Mutating an antibody Fv against ribosomal protein uL29

The target is the large ribosomal subunit protein uL29 from Candidatus Gottesmanbacteria bacterium. Its site is a mostly helical surface mixing charged and nonpolar side chains.

Target sequence: MKPKEKQSLHSMSEAELIKHISDLEAEVTKGMLDRTTKQVKNTRLFWARRQHIAVAKTVLRERALI

Starting Fv: VH: QVQLVQSGAEVKKPGSSVKVSCKASGGSIRYLIISWVRQAPGQGLEWMGWIYSIFGTANYAQKFQGRVIITADESSNTAYMELNSLKSEDTAVYYCAKREIDKSPSEGGSNYLILDIWGQGTMVTVSS VL: DIVLTQTPLSLPVSLGDQASISCRSSQSLLDSNGYNLLHWYLQKPGQSPKLLIYKASNRASGVPDRFSGSGSGTDFTLKISRVEAEDLGVYFCSQSLGKQMVTFGAGTKLELK

This is the structural model for those sequences.
Amino acid sequence: MKPKEKQSLHSMSEAELIKHISDLEAEVTKGMLDRTTKQVKNTRLFWARRQHIAVAKTVLRERALI
Amino acid sequence: QVQLVQSGAEVKKPGSSVKVSCKASGGSIRYLIISWVRQAPGQGLEWMGWIYSIFGTANYAQKFQGRVIITADESSNTAYMELNSLKSEDTAVYYCAKREIDKSPSEGGSNYLILDIWGQGTMVTVSS
Amino acid sequence: DIVLTQTPLSLPVSLGDQASISCRSSQSLLDSNGYNLLHWYLQKPGQSPKLLIYKASNRASGVPDRFSGSGSGTDFTLKISRVEAEDLGVYFCSQSLGKQMVTFGAGTKLELK
């Protein structure tokens, strides 16, 4: 993940982070369905989204400090 | 707008357990923090703990550690509070509640335990 | 542990009266971002608690402007400029400093004389 992209996550509100994670998780779910019923052209995009979800969840957890 | 609907009243014997449900609608429980608060008859409010479903972790008030289990099931959009080894002093109305989400980075998580939407409550009566 | 002390515990009023409820914290509720993490809830008879004021002075959605909160650090006040029948019930202050533990005051019952 590029430093600018990571910095952008840290500048988001919690509401923005949750929306971002929710949107990415929906796209990952759609990609899983497409792999079972359709030919997927770019598996790197699917895995890149999963990496972005993991980083965004880490930012969210750090703010919770729980 | 998120709404929280709880399971019905229960009558329990000392030494048994109770599991109260809290079903969310109007939003996914995955992204909610759900707290549980109880109120004995004629008494004040007592916070029991919370769960942040996206991380699957629960945190408990010290007085309830070892007796309470708070969980969430994303497939049914429902949170649960289980209280074990019931005693007569556990007779209370049990509430679930959710917090407000931070809408700016400057809030720094300050909204996490501001309980803005509450369930209707579940009366649990413990009697022999 | 943070202890919240509410006074009075019972507040008899006539409709139209001005009412004032105090909440004192055993330690400062000011967080590192400058927010006072003290909140007020109203529980009407037979109902769930409802959020009234958050972060000392902010009215929750749908709360009339006759309700106001003030204070900082350890001393907080909820004021009702003109009590209406729908305002009767028990008022609880609550703190959320520390993000992993919530405590409540004992409550103040606002009731008719």

The site spans target Ser11 to Glu25 and Lys57 to Ile66. Binder residues are marked HC (heavy chain) or LC (light chain) and numbered sequentially along each chain; unmarked residues are the target's. All structures and outcomes here are computed predictions, untested by experiment. Each candidate is built on the template, the best design so far.

The first candidate is HC Y112F, in CDR-H3, where the tyrosine hydrogen-bonds to Glu14 and lies against Glu14 and Ala64. Predicted affinity rises, and this becomes the template. The phenylalanine keeps only the Ala64 contact, so the hydroxyl appears dispensable, though the contacts do not explain the gain.

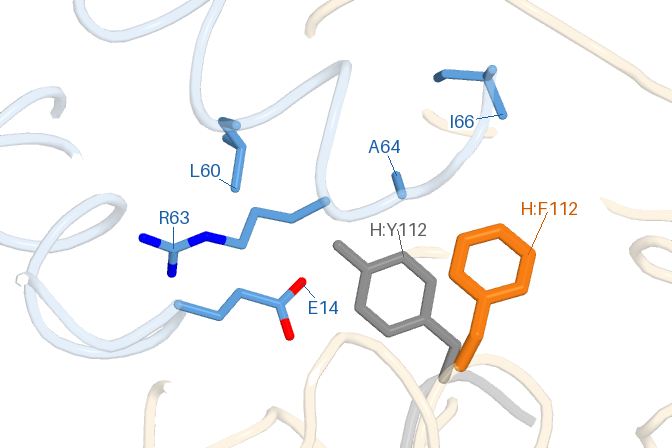
HC Y112F near Glu14 and Ala64, with the old side chain gray, the new one orange and target residues blue. Each close-up shows one of several predicted models, with close polar atoms joined by dashes; the description keeps to bonds found in a majority of the models.

HC R99N replaces a CDR-H3 arginine that forms a salt bridge with Glu14. Computed binding goes down. The asparagine finds no lasting partner, the pose shifts and HC Pro105 leaves Ser13. A short, neutral side chain probably cannot anchor the glutamate.

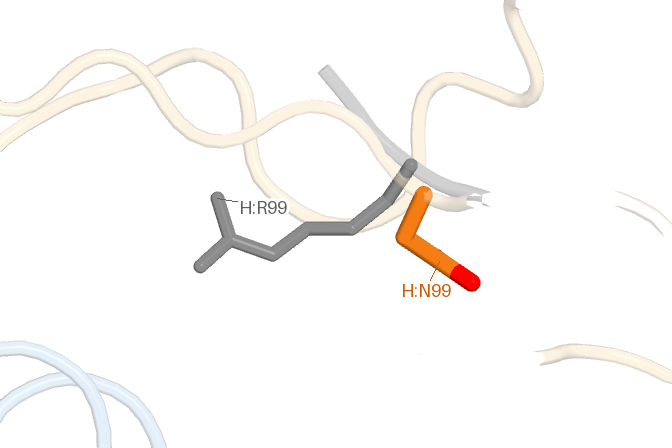
HC R99N, with the template overlaid on the candidate's pose.

HC F112L changes the ring resting on Ala64. Predicted affinity holds about level, and the template stays. The leucine makes no stable contact and HC Pro105 loses Ser13, suggesting that neither lost contact contributes much.

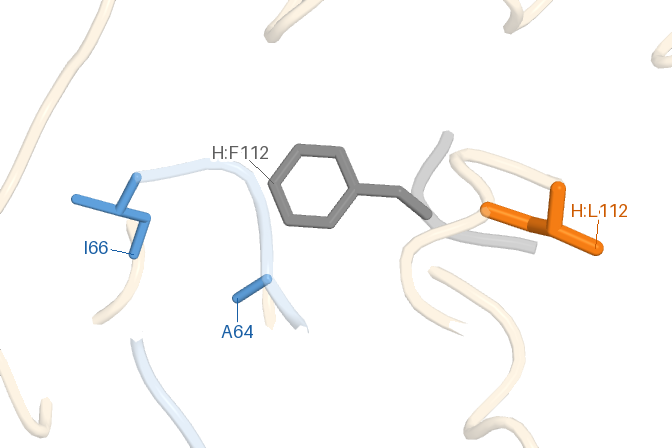
HC F112L beside Ala64 and Ile66.

Next is HC R30N/I54T/D102H/S104N. HC Arg30 pairs with Glu25 near the like-charged Lys57, HC Ile54 leans on Lys57, HC Asp102 makes backbone hydrogen bonds with Glu14 and Ala15, and HC Ser104 grazes Ser13. The candidate comes out behind in the prediction. HC His102 retains backbone bonding and HC Asn104 still grazes Ser13, but HC Asn30 and HC Thr54 disengage, and HC Tyr31 loses Ser22. The missing salt bridge and packing are plausible, inseparable causes.

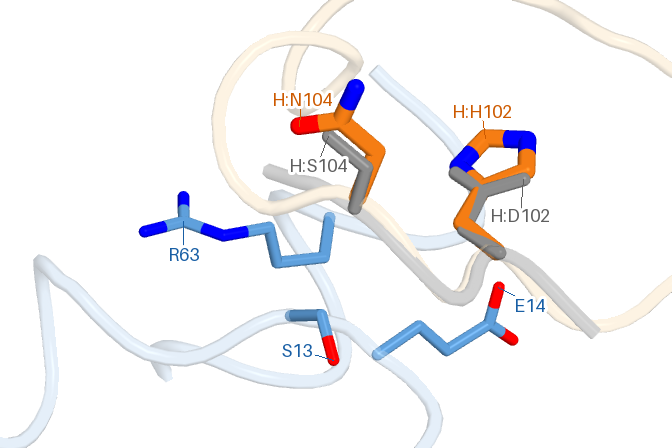
HC D102H/S104N near Ser13, Glu14 and Arg63.

HC Y52L/R99Y/D102V comes with LC Q100L. In the template, HC Tyr52 of CDR-H2 sits against Ala64 and Ile66, HC Arg99 and HC Asp102 engage Glu14, and LC Gln100 has no regular partner. Predicted affinity falls sharply. The Fv cannot be placed reliably, so no new contacts can be read; losing a ring and a salt bridge together may be responsible.

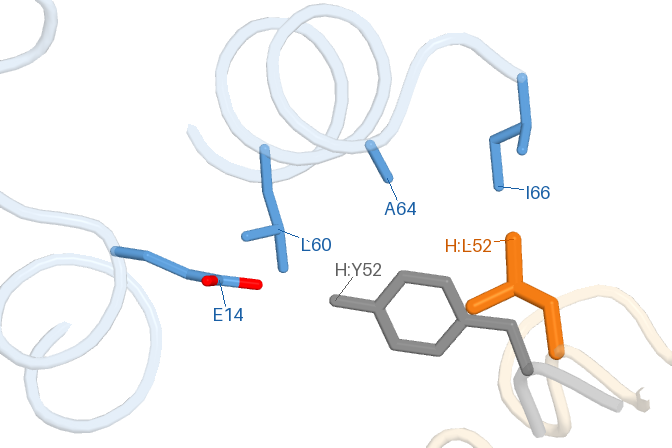
HC Y52L overlaid on the template's pose, near Ala64 and Ile66.

HC Y52S alone removes that ring from Ala64 and Ile66. Predicted affinity decreases. The serine only brushes Ile66, and HC Phe112 loses Ala64. HC Ile33 now meets Ile66 and HC Gly109 bonds to the Arg63 backbone, but these apparently cannot replace the aromatic surface.

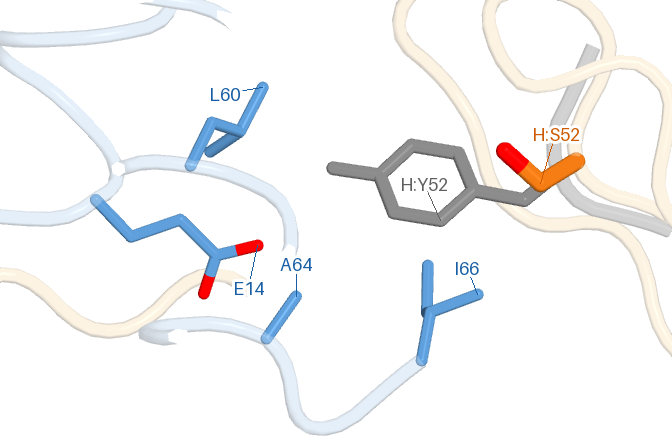
HC Y52S among Leu60, Ala64 and Ile66.

HC I54H/F55S/R99K/P105I alters two loops. HC Ile54 touches Lys57, HC Phe55 nestles among Lys57, Leu60, Arg61 and Ile66, HC Arg99 pairs with Glu14, and HC Pro105 covers Met12 and Ser13. Computed binding goes down steeply. No dependable pose emerges. Lost nonpolar packing in CDR-H2 may contribute, but no single mutation can be blamed.

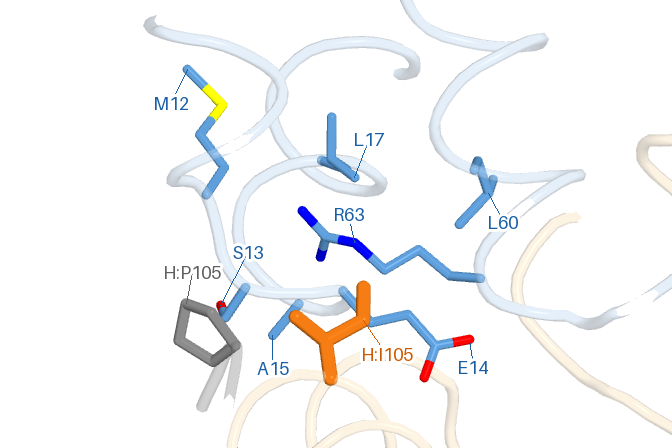
HC P105I overlaid on the template's pose, near Met12 and Ser13.

HC Y52L now appears by itself, replacing the tyrosine against Ala64 and Ile66. It comes out far behind in the prediction. The leucine just reaches Leu60 in a shifted pose. LC Lys99 gains Ile66, while HC Phe55 loses Lys57 and HC Asp102 loses its bond to Glu14. Since serine also fares poorly, this position seems to need a flat ring, which hydrophobicity alone cannot replace.

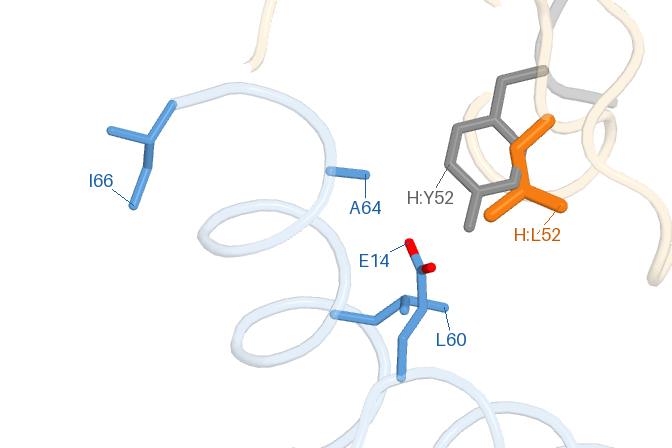
HC Y52L with Glu14, Leu60, Ala64 and Ile66.

HC D102P replaces the CDR-H3 aspartate that makes backbone bonds with Glu14 and Ala15 while holding its negative charge near Glu14. Predicted affinity increases, making this the template. The proline keeps the Glu14 packing and Ala15 bond but loses the Glu14 bond, and HC Lys103 gains a backbone hydrogen bond to Ser13. Relief of charge repulsion is a likely reason, perhaps helped by a stiffer loop.

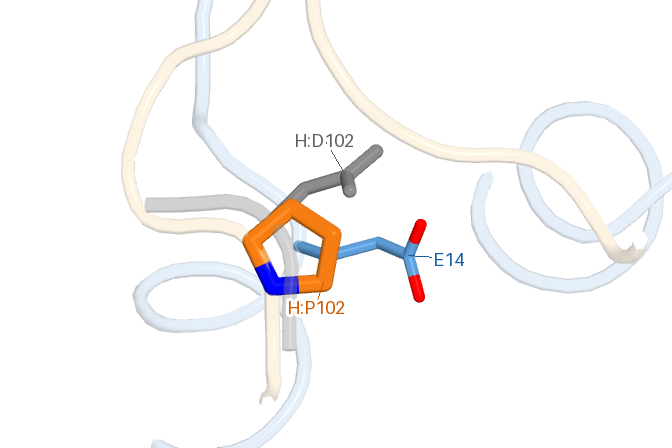
HC D102P beside Glu14.

HC F55Y adds a hydroxyl to the ring lying among Lys57, Leu60, Arg61 and Ile66. Predicted affinity falls by a wide margin. The Fv moves, and the tyrosine lands on Lys30, outside the site. The original niche probably cannot accommodate a polar tip.

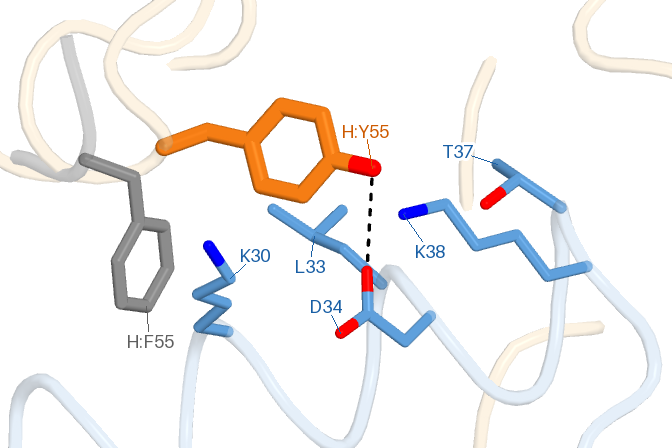
HC F55Y near Lys30, Leu33 and Asp34, with the template overlaid on the candidate's pose.

HC T57L changes a CDR-H2 threonine that skims Arg61. Computed binding is essentially unchanged, so the template stays. The leucine only skims Arg61 and Ile66, consistent with a peripheral position.

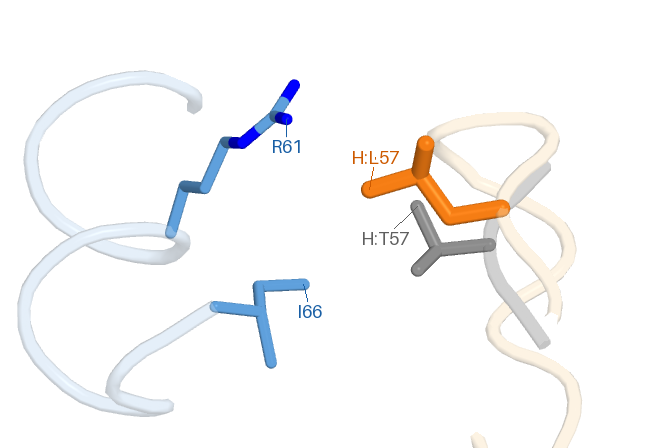
HC T57L beside Arg61 and Ile66.

HC F55E puts an acid in place of the ring contacting Lys57, Leu60, Arg61 and Ile66. Predicted affinity decreases greatly, and the pose is too uncertain to interpret. Despite its positive charges, this patch seems to favor nonpolar packing against Leu60 and the long carbon stems of Lys57 and Arg61.

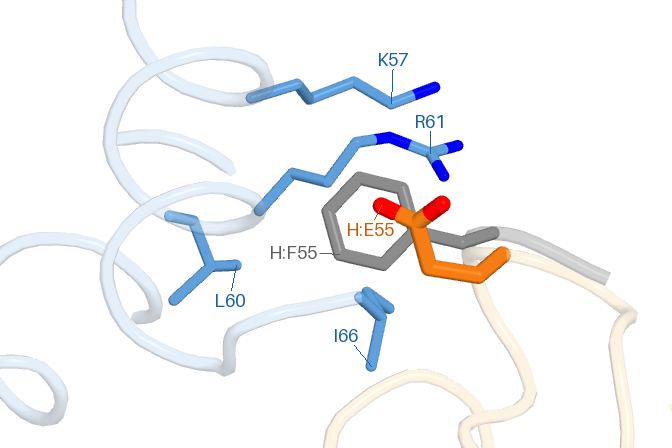
HC F55E overlaid on the template's pose, among Lys57, Leu60 and Arg61.

HC Y52F/T57L/F112Y is combined with LC S96T. HC Tyr52 currently rests on Ala64 and HC Thr57 skims Arg61, while HC Phe112 and LC Ser96 make no persistent contact. The candidate comes out ahead in the prediction and becomes the template. HC Phe52 contacts Ala64 and Leu65, HC Leu57 brushes Arg61 and Leu65, and HC Tyr112 and LC Thr96 remain unengaged. HC Trp50 and HC Ser110 also close on Leu65, the latter bonding to the Ile66 backbone. Better enclosure of Leu65 may explain the gain, which belongs to the set as a whole.

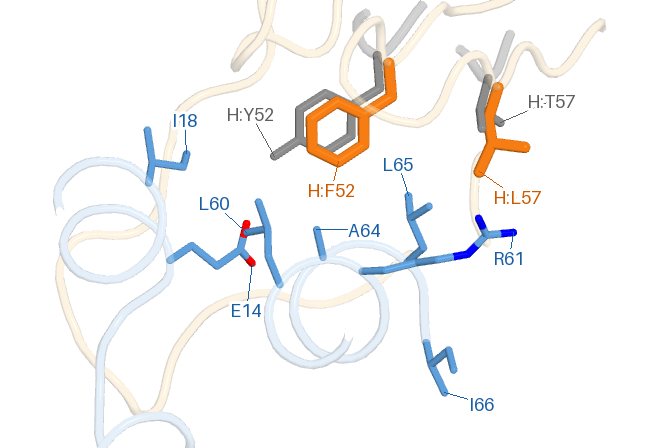
HC Y52F/T57L near Arg61, Ala64 and Leu65.

HC R30K/Y31W/I54V/G108F spans all three heavy-chain CDRs. HC Arg30 pairs with Glu25, HC Tyr31 hydrogen-bonds to Glu25 and covers Ile18 and Ser22, HC Ile54 meets Lys57, and HC Gly108 grazes Glu14 and Arg63. Computed binding goes down substantially. HC Lys30 keeps the salt bridge, HC Trp31 contacts Ile18, Ile21 and Leu60 without bonding to Glu25, and HC Val54 disengages. HC Phe108 spreads over Ser13, Glu14, Leu17, Leu60 and Arg63, while HC Ser110 loses Leu65 and Ile66. The added bulk may displace more useful interactions than it creates.

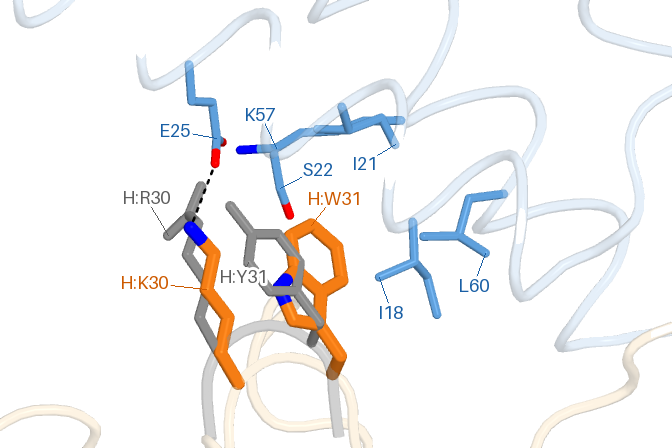
HC R30K/Y31W near Ile18, Ile21, Glu25 and Lys57.

HC W50L shrinks the CDR-H2 side chain lying against Leu65. Predicted affinity falls steeply, with no trustworthy pose. The broad indole probably supports both the Leu65 contact and the shape of the neighboring loops.

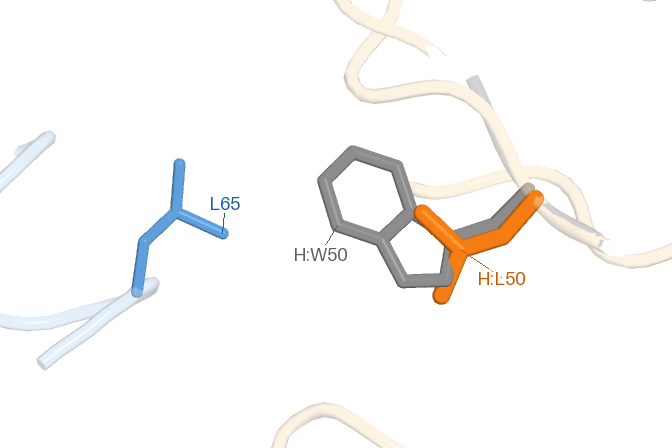
HC W50L overlaid on the template's pose, beside Leu65.

The best design carries HC Y52F/T57L/D102P and LC S96T, with HC position 112 back at its starting tyrosine. It comes out far ahead of the start in the prediction, with a confidently modelled interface.

Final Fv: VH: QVQLVQSGAEVKKPGSSVKVSCKASGGSIRYLIISWVRQAPGQGLEWMGWIFSIFGLANYAQKFQGRVIITADESSNTAYMELNSLKSEDTAVYYCAKREIPKSPSEGGSNYLILDIWGQGTMVTVSS VL: DIVLTQTPLSLPVSLGDQASISCRSSQSLLDSNGYNLLHWYLQKPGQSPKLLIYKASNRASGVPDRFSGSGSGTDFTLKISRVEAEDLGVYFCSQTLGKQMVTFGAGTKLELK

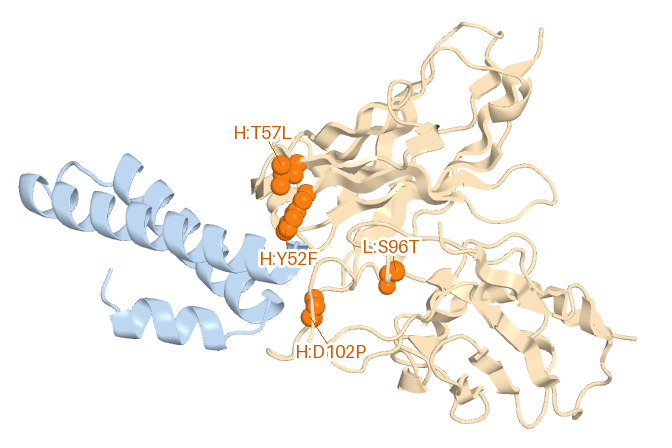
The final complex, with the target pale blue, the binder pale orange and side chains that differ from the start as orange spheres.

The predictions favor an aromatic CDR-H2 against the target's C-terminal stretch: HC Trp50 on Leu65, a ring at HC 52 over Ala64 and Leu65, and phenylalanine at HC 55 among Lys57, Leu60 and Arg61. Around Glu14, they favor HC Arg99 for the salt bridge and an uncharged proline at HC 102. The contacts of HC Arg30 and HC Tyr31 with Glu25, and of HC Ile54 with Lys57, look worth keeping, though these positions change only in groups. HC 57 and HC 112 are more tolerant. The changes to avoid, by the same predictions, are a hydroxyl or acid at HC 55, loss of the rings at HC 50 or HC 52, and removal of the positive partner for Glu14.